Biochemist: What surface does this minibinder cover on its target, a response regulatory domain-containing protein from Intrasporangiaceae?

Structural biologist: A largely helical patch rich in leucine and isoleucine, with charged residues on neighboring loops. Every structure and every verdict on binding here comes from computation, not measurement.

Biochemist: The target sequence is: MTALRSDPTPQGPDVVRVLVVDDVHILRIGLASLFSLEGDLELCGAAESGEQAVEVARRTHPDVVLMDIRMPGIGGVEATRRILQDLPTTQVVVLTGEPSVQGRRAALEAGAAAYIVKDAVPSTVLDAVRGVGRGRQPGIPR

The starting binder, 82 residues long, is: SKKKKILKNKKILKKAATMVEDLMSVYKNDDYDPEDKLKKLKELKKEIIKDMKNYPDHPREYSLLKELAEKLIKKIEKKIKQ

The two are predicted to dock like this:
Amino acid sequence: MTALRSDPTPQGPDVVRVLVVDDVHILRIGLASLFSLEGDLELCGAAESGEQAVEVARRTHPDVVLMDIRMPGIGGVEATRRILQDLPTTQVVVLTGEPSVQGRRAALEAGAAAYIVKDAVPSTVLDAVRGVGRGRQPGIPR
Amino acid sequence: SKKKKILKNKKILKKAATMVEDLMSVYKNDDYDPEDKLKKLKELKKEIIKDMKNYPDHPREYSLLKELAEKLIKKIEKKIKQ
Repeated sequence: MTALRSDPTPQGPDVVRVLVVDDVHILRIGLASLFSLEGDLELCGAAESGEQAVEVARRTHPDVVLMDIRMPGIGGVEATRRILQDLPTTQVVVLTGEPSVQGRRAALEAGAAAYIVKDAVPSTVLDAVRGVGRGRQPGIPR
Repeated sequence: SKKKKILKNKKILKKAATMVEDLMSVYKNDDYDPEDKLKKLKELKKEIIKDMKNYPDHPREYSLLKELAEKLIKKIEKKIKQ
């Protein structure tokens, strides 16, 4: 235990709370399972659409949203915009299986903190979530 | 055909999702002692590696499954050494 204050959460004081958004079932539950095994990451919710992501983000107030960009409905870019309007301290990491200049620009304009190719190994995705989330964690000095 | 390929991929990905559930169910089952868990997790990992070779069009899904299995095995190995 570092010099950090006592934290009432069951996960400890420096846990990054993550919402996973992906319409592909195996990827969603697999990432959720991996997060559940990390002492510094907590799955606080999961969603399979952009609309659901907005709803779940409002309820759970995640530190980081791991957002698949290509989904039916409003999609990940519009979901990112809506989440950040409601929750300006939340960070969004966009995953894409089909990177493009236009997609990257749209994600960044919506306010995403990172834009990552979806075929990255799972540890790379977890490390990106850590990097983005730790810059926003309460009680961690800059 | 496109429809046949979509149906085949759906079946493969459904099996992969079941493997996530099987791994987590074994890991979380307090009725298994750690050595039984380890044996079961290693058997599931062998099946994942076999399916990874059989279904080369789904490398992200099987990479995720393999990493999950490996992390669970390591966690149980730590418990046995304690």

What happens with Lys71Pro, in the binder's third helix?

Structural biologist: It is predicted to be severely damaging. Lys71 lies against target Leu34 and forms a salt bridge with target Glu38. Proline gives up both and meets target Leu37 instead, while binder Glu61 loses target Leu27. Proline also lacks the backbone hydrogen a helix needs, so it probably distorts this one. The starting design remains the parent sequence.

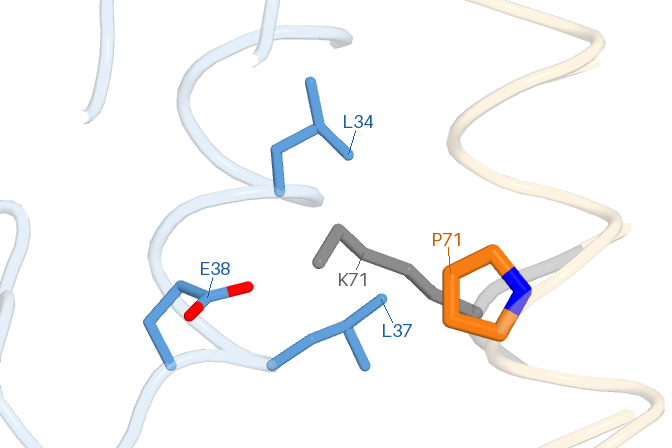
Lys71Pro, with the old side chain in gray, the new one in orange, and target Leu34, Leu37 and Glu38 in blue. These views use one predicted model apiece and draw its polar contacts as dashes; the description keeps to bonds found in a majority of the models.

Biochemist: What about Tyr27Gln in the first helix, with Glu67Asn in the third?

Structural biologist: That is a predicted loss, so neither is kept. Tyr27 rests on target Leu37, which glutamine hardly reaches, while Asn67 preserves the contact with target Pro122. Losing the ring's cover over a leucine is a plausible cause, though the lost charge could matter too.

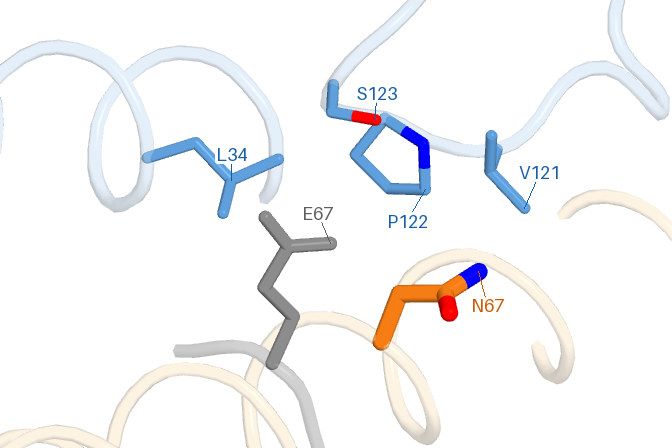
Glu67Asn beside target Leu34, Val121, Pro122 and Ser123.

Biochemist: And Ala17Phe, in the first helix?

Structural biologist: It is predicted to destabilize the complex greatly and is dropped. Ala17 sits against target Ile26, and with phenylalanine the binder cannot be placed reliably. The ring may be too large for the space.

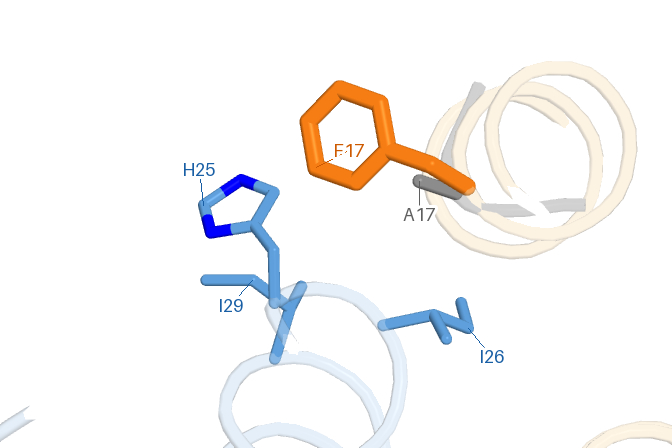
Ala17Phe near target His25, Ile26 and Ile29.

Biochemist: How does Leu13Arg with Ser63Ala fare?

Structural biologist: The pair is predicted to be advantageous. In the first helix, Leu13 only grazes target Ile26, whereas arginine's longer side chain lies along target Val24 and Ile26. In the third, Ala63 settles onto target Pro122, which serine scarcely meets. Binder Glu67 also gains target Leu34, while binder Glu61 loses target Leu27. Better nonpolar packing at either site could be responsible, and both mutations enter the parent sequence.

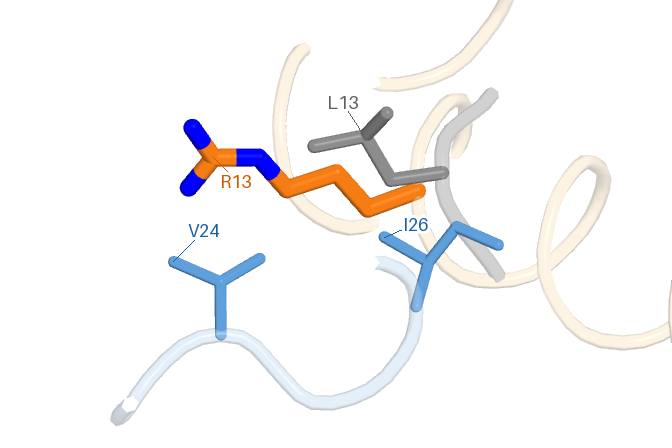
Leu13Arg with target Val24 and Ile26.

Biochemist: On that background, what do Glu61Gln and Leu72Tyr do in the third helix?

Structural biologist: They bring a large predicted loss and are discarded. In the parent sequence, Glu61 contacts target Ile26 and Leu72 contacts target Leu37. The mutant has no dependable modelled arrangement, so I cannot tell which mutation is at fault.

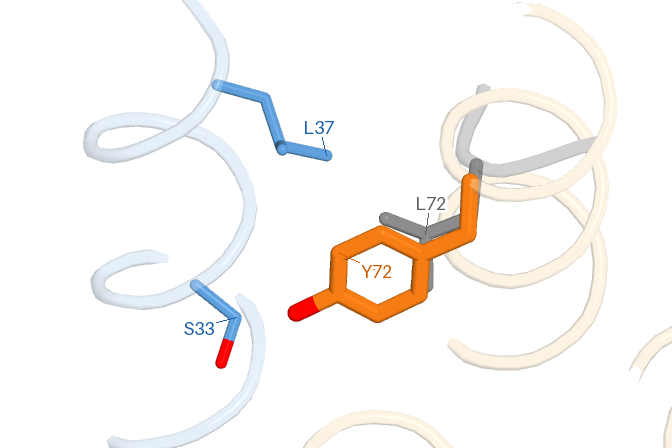
Leu72Tyr next to target Ser33 and Leu37.

Biochemist: What of Asp51Ala in the second helix, with Arg60Phe in the third?

Structural biologist: This mutant is predicted to be tolerated, with about no change, so the parent sequence stands. Position 51 makes no lasting target contact either way. Arg60 forms a salt bridge with target Asp22 and touches target Leu27 and Lys118, although that lysine shares its charge. Phenylalanine trades those charge interactions for packing among target Leu27, Leu95, Lys118, Pro122 and Val125. Elsewhere, binder Glu61 gains target Leu27 and binder Leu68 gains target Leu37, but binder Val20 and Tyr27 lose target Gly30 and Leu37, respectively. These effects may cancel.

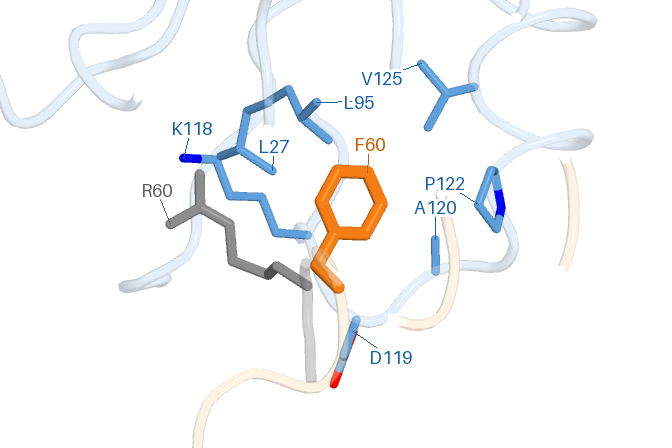
Arg60Phe among target Leu27, Leu95, Lys118, Pro122 and Val125.

Biochemist: And Val20Met in the first helix, together with Glu67Asp?

Structural biologist: They are predicted to be very damaging, and neither stays. Val20 fits against target Ile26, Ile29 and Gly30, and Glu67 against target Leu34 and Pro122. The mutant's placement is uncertain, so crowding by methionine and poor reach by aspartate are only guesses.

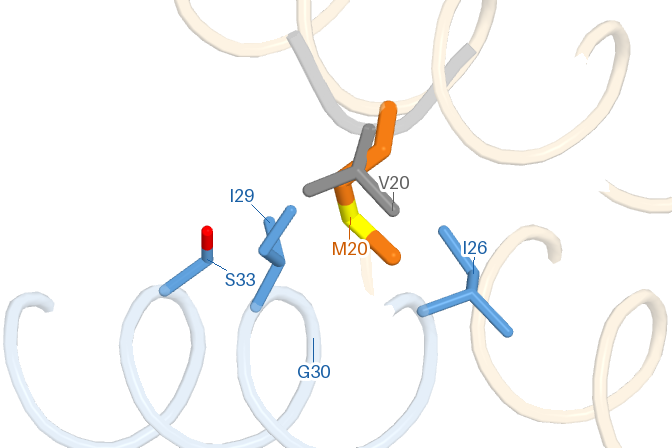
Val20Met facing target Ile26, Ile29, Gly30 and Ser33.

Biochemist: What does Ala17Ile do?

Structural biologist: The predicted loss is large, so alanine stays. Isoleucine adds target His25 and Ile29 to alanine's contact with Ile26. However, binder Arg13 comes off target Val24 and Ile26, and binder Val20 off target Gly30. The extra bulk seems to wedge the first helix away, gaining contacts at its neighbors' expense.

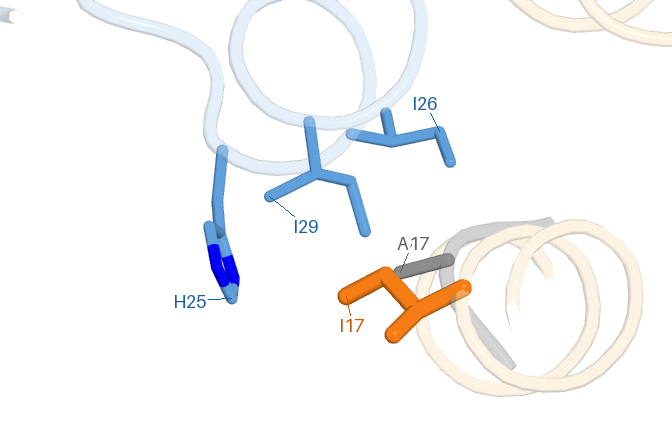
Ala17Ile alongside target His25, Ile26 and Ile29.

Biochemist: How about Glu61Val?

Structural biologist: It is predicted to destabilize the complex sharply and is not kept. Valine still meets target Ile26, but binder Arg60 loses target Leu27 and binder Glu67 loses target Leu34. A beta-branched residue may shift the helix, or glutamate's charge may matter. The local contact alone does not explain the result.

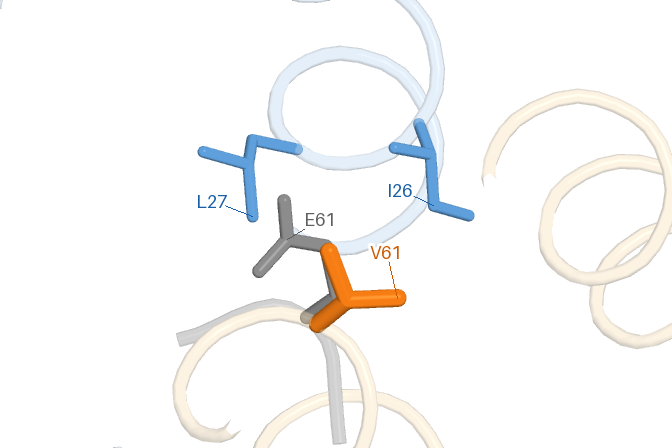
Glu61Val beside target Ile26 and Leu27.

Biochemist: What comes of Val20Ala with Glu67Lys?

Structural biologist: A predicted loss, leaving the parent sequence as it is. Ala20 retains target Ile29 but no longer reaches Ile26 or Gly30. Lys67 touches target Leu34 and Pro122 just as glutamate does. Thinner packing at position 20 is the visible cost, but it cannot be separated from the charge reversal.

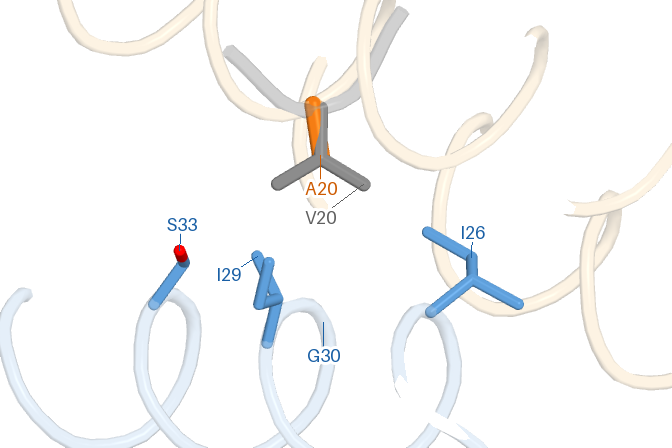
Val20Ala with target Ile26, Ile29, Gly30 and Ser33.

Biochemist: And Ala17Ser?

Structural biologist: It is predicted to be tolerated, about level with the parent sequence, and is not adopted. Alanine's packing against target Ile26 gives way to glancing contact with target His25, Ile26 and Ile29. Serine is presumably small enough to fit.

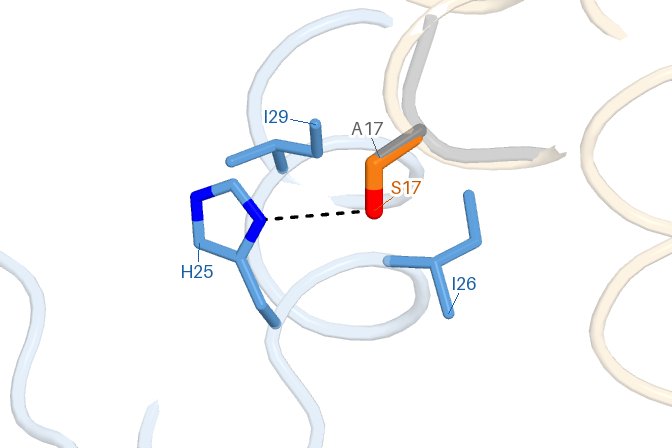
Ala17Ser near target His25, Ile26 and Ile29.

Biochemist: What about Tyr27Ala with Glu61Ala?

Structural biologist: That mutant is predicted to be highly damaging and is set aside. It trims the side chains that meet target Leu37 and Ile26, and no trustworthy bound structure emerges. Support may be lost at both ends of the patch, though each mutation's share is unknown.

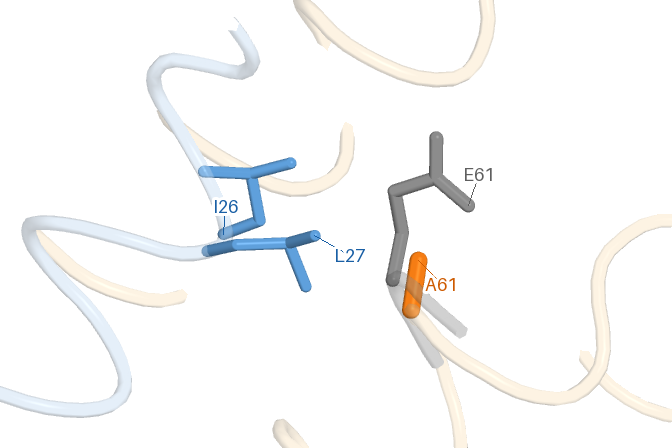
Glu61Ala next to target Ile26 and Leu27.

Biochemist: How do Arg13Met and Glu67Gln fare together?

Structural biologist: They are predicted to destabilize the complex, so both are left behind. Met13 loses target Val24 and only brushes Ile26, while Gln67 keeps target Pro122 but loses Leu34. Binder Glu61 regains target Leu27, yet binder Leu64 leaves target Pro122, binder Lys71 leaves target Leu34, and binder Lys75 loses its hydrogen bond to the backbone of target Leu37. The interface appears to loosen well beyond the mutated sites.

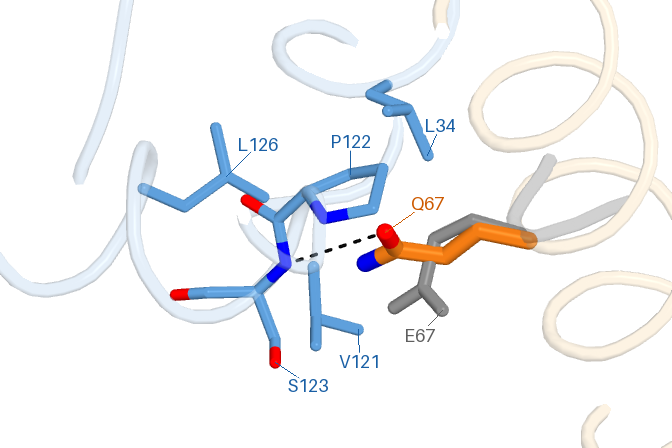
Glu67Gln with target Leu34, Val121, Pro122, Ser123 and Leu126.

Biochemist: And Val20Asn with Leu72Gln?

Structural biologist: Here there is a predicted gain, and this mutant becomes the parent sequence. Asn20 gives up target Gly30 but stays against Ile26 and Ile29, and it adds a hydrogen bond to target Ser33. Gln72 largely withdraws from target Leu37, which binder Leu68 now covers. An amide close to valine in size may suit this spot because a hydroxyl lies within reach, though neither mutation can be credited alone.

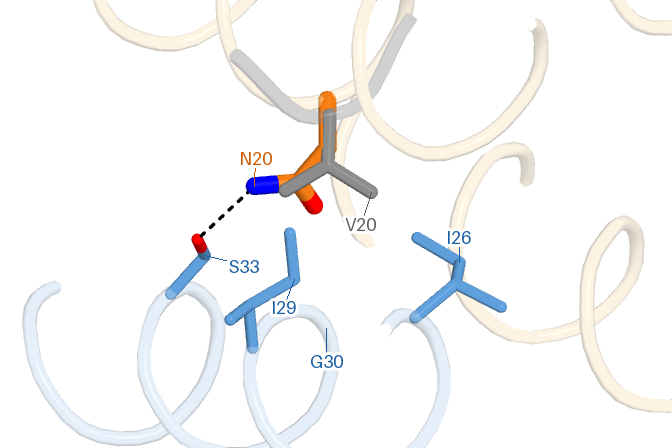
Val20Asn facing target Ile26, Ile29, Gly30 and Ser33.

Biochemist: What does Arg60Phe do by itself in this parent sequence?

Structural biologist: It is predicted to stabilize the complex and is carried forward. Here Arg60 lies against the like-charged target Lys118, with no salt bridge to target Asp22. Phenylalanine removes that repulsion and nestles among target Leu27, Leu95, Lys118, Pro122 and Val125, although binder Lys71 loses a contact with target Leu37. Having no salt bridge to sacrifice may explain the difference from the earlier mutant, but that one also carries Asp51Ala on another background.

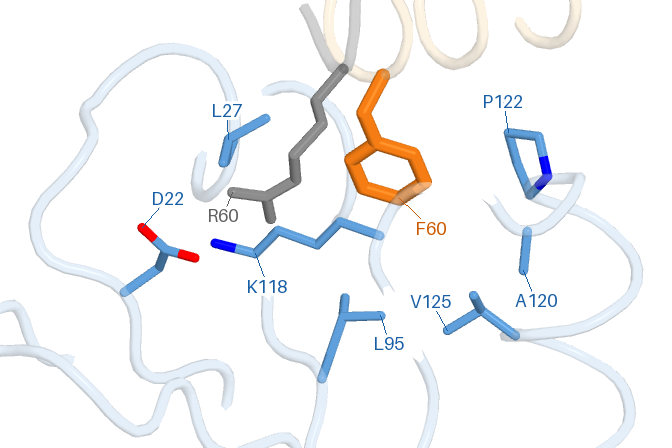
Arg60Phe amid target Asp22, Leu27, Leu95, Lys118, Pro122 and Val125.

Biochemist: And Ala17Ser on this background?

Structural biologist: Again it is predicted to be tolerated, with essentially no change, and alanine stays. Serine skims target His25, Ile26 and Ile29 where alanine rests on Ile26. Size seems to matter more here than polarity.

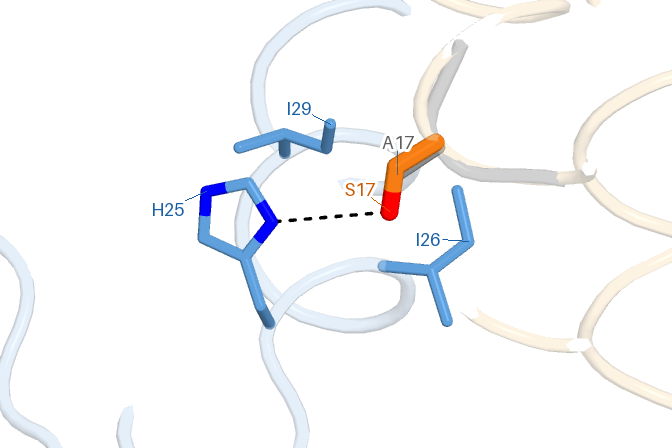
Ala17Ser beside target His25, Ile26 and Ile29.

Biochemist: Which design comes out best overall?

Structural biologist: The one carrying Leu13Arg, Val20Asn, Arg60Phe, Ser63Ala and Leu72Gln. It shows a large predicted gain over the start, and its interface is modelled with confidence.

Its sequence is: SKKKKILKNKKIRKKAATMNEDLMSVYKNDDYDPEDKLKKLKELKKEIIKDMKNYPDHPFEYALLKELAEKQIKKIEKKIKQ

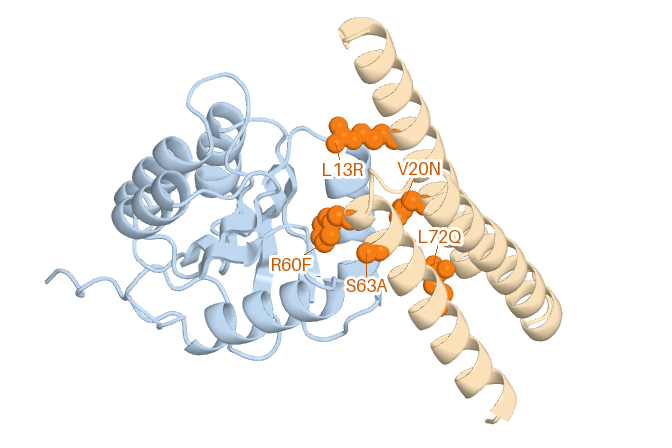
The whole final complex, with the target in pale blue, the binder in pale orange, and side chains that differ from the start as orange spheres.

Biochemist: So what does this target want from a binder?

Structural biologist: The predictions favor two helices laid over its nonpolar patch. On the binder's first helix, they favor a small residue at 17, alanine or serine, facing target Ile26. With less certainty, since the evidence comes from paired mutations, they favor a long arginine at 13 over target Val24 and Ile26, an asparagine at 20 that hydrogen bonds to target Ser33, and a tyrosine at 27 on target Leu37.

On the third helix, they favor phenylalanine at 60 in the hydrophobic pocket beside target Lys118, and glutamate at 61. Alanine at 63 and glutamate at 67 probably suit target Pro122, again judging from pairs. Binder Lys71 pairs with target Glu38, and binder Lys75 bonds to the backbone of target Leu37. Binder Met24, Leu64 and Leu68 supply further nonpolar packing, though no mutant probes them.

The predictions argue against bulk at 17, valine at 61 and proline at 71. They also suggest caution with any replacement of binder Tyr27, Glu61 or Glu67, since every mutant that changes one of them shows a predicted loss.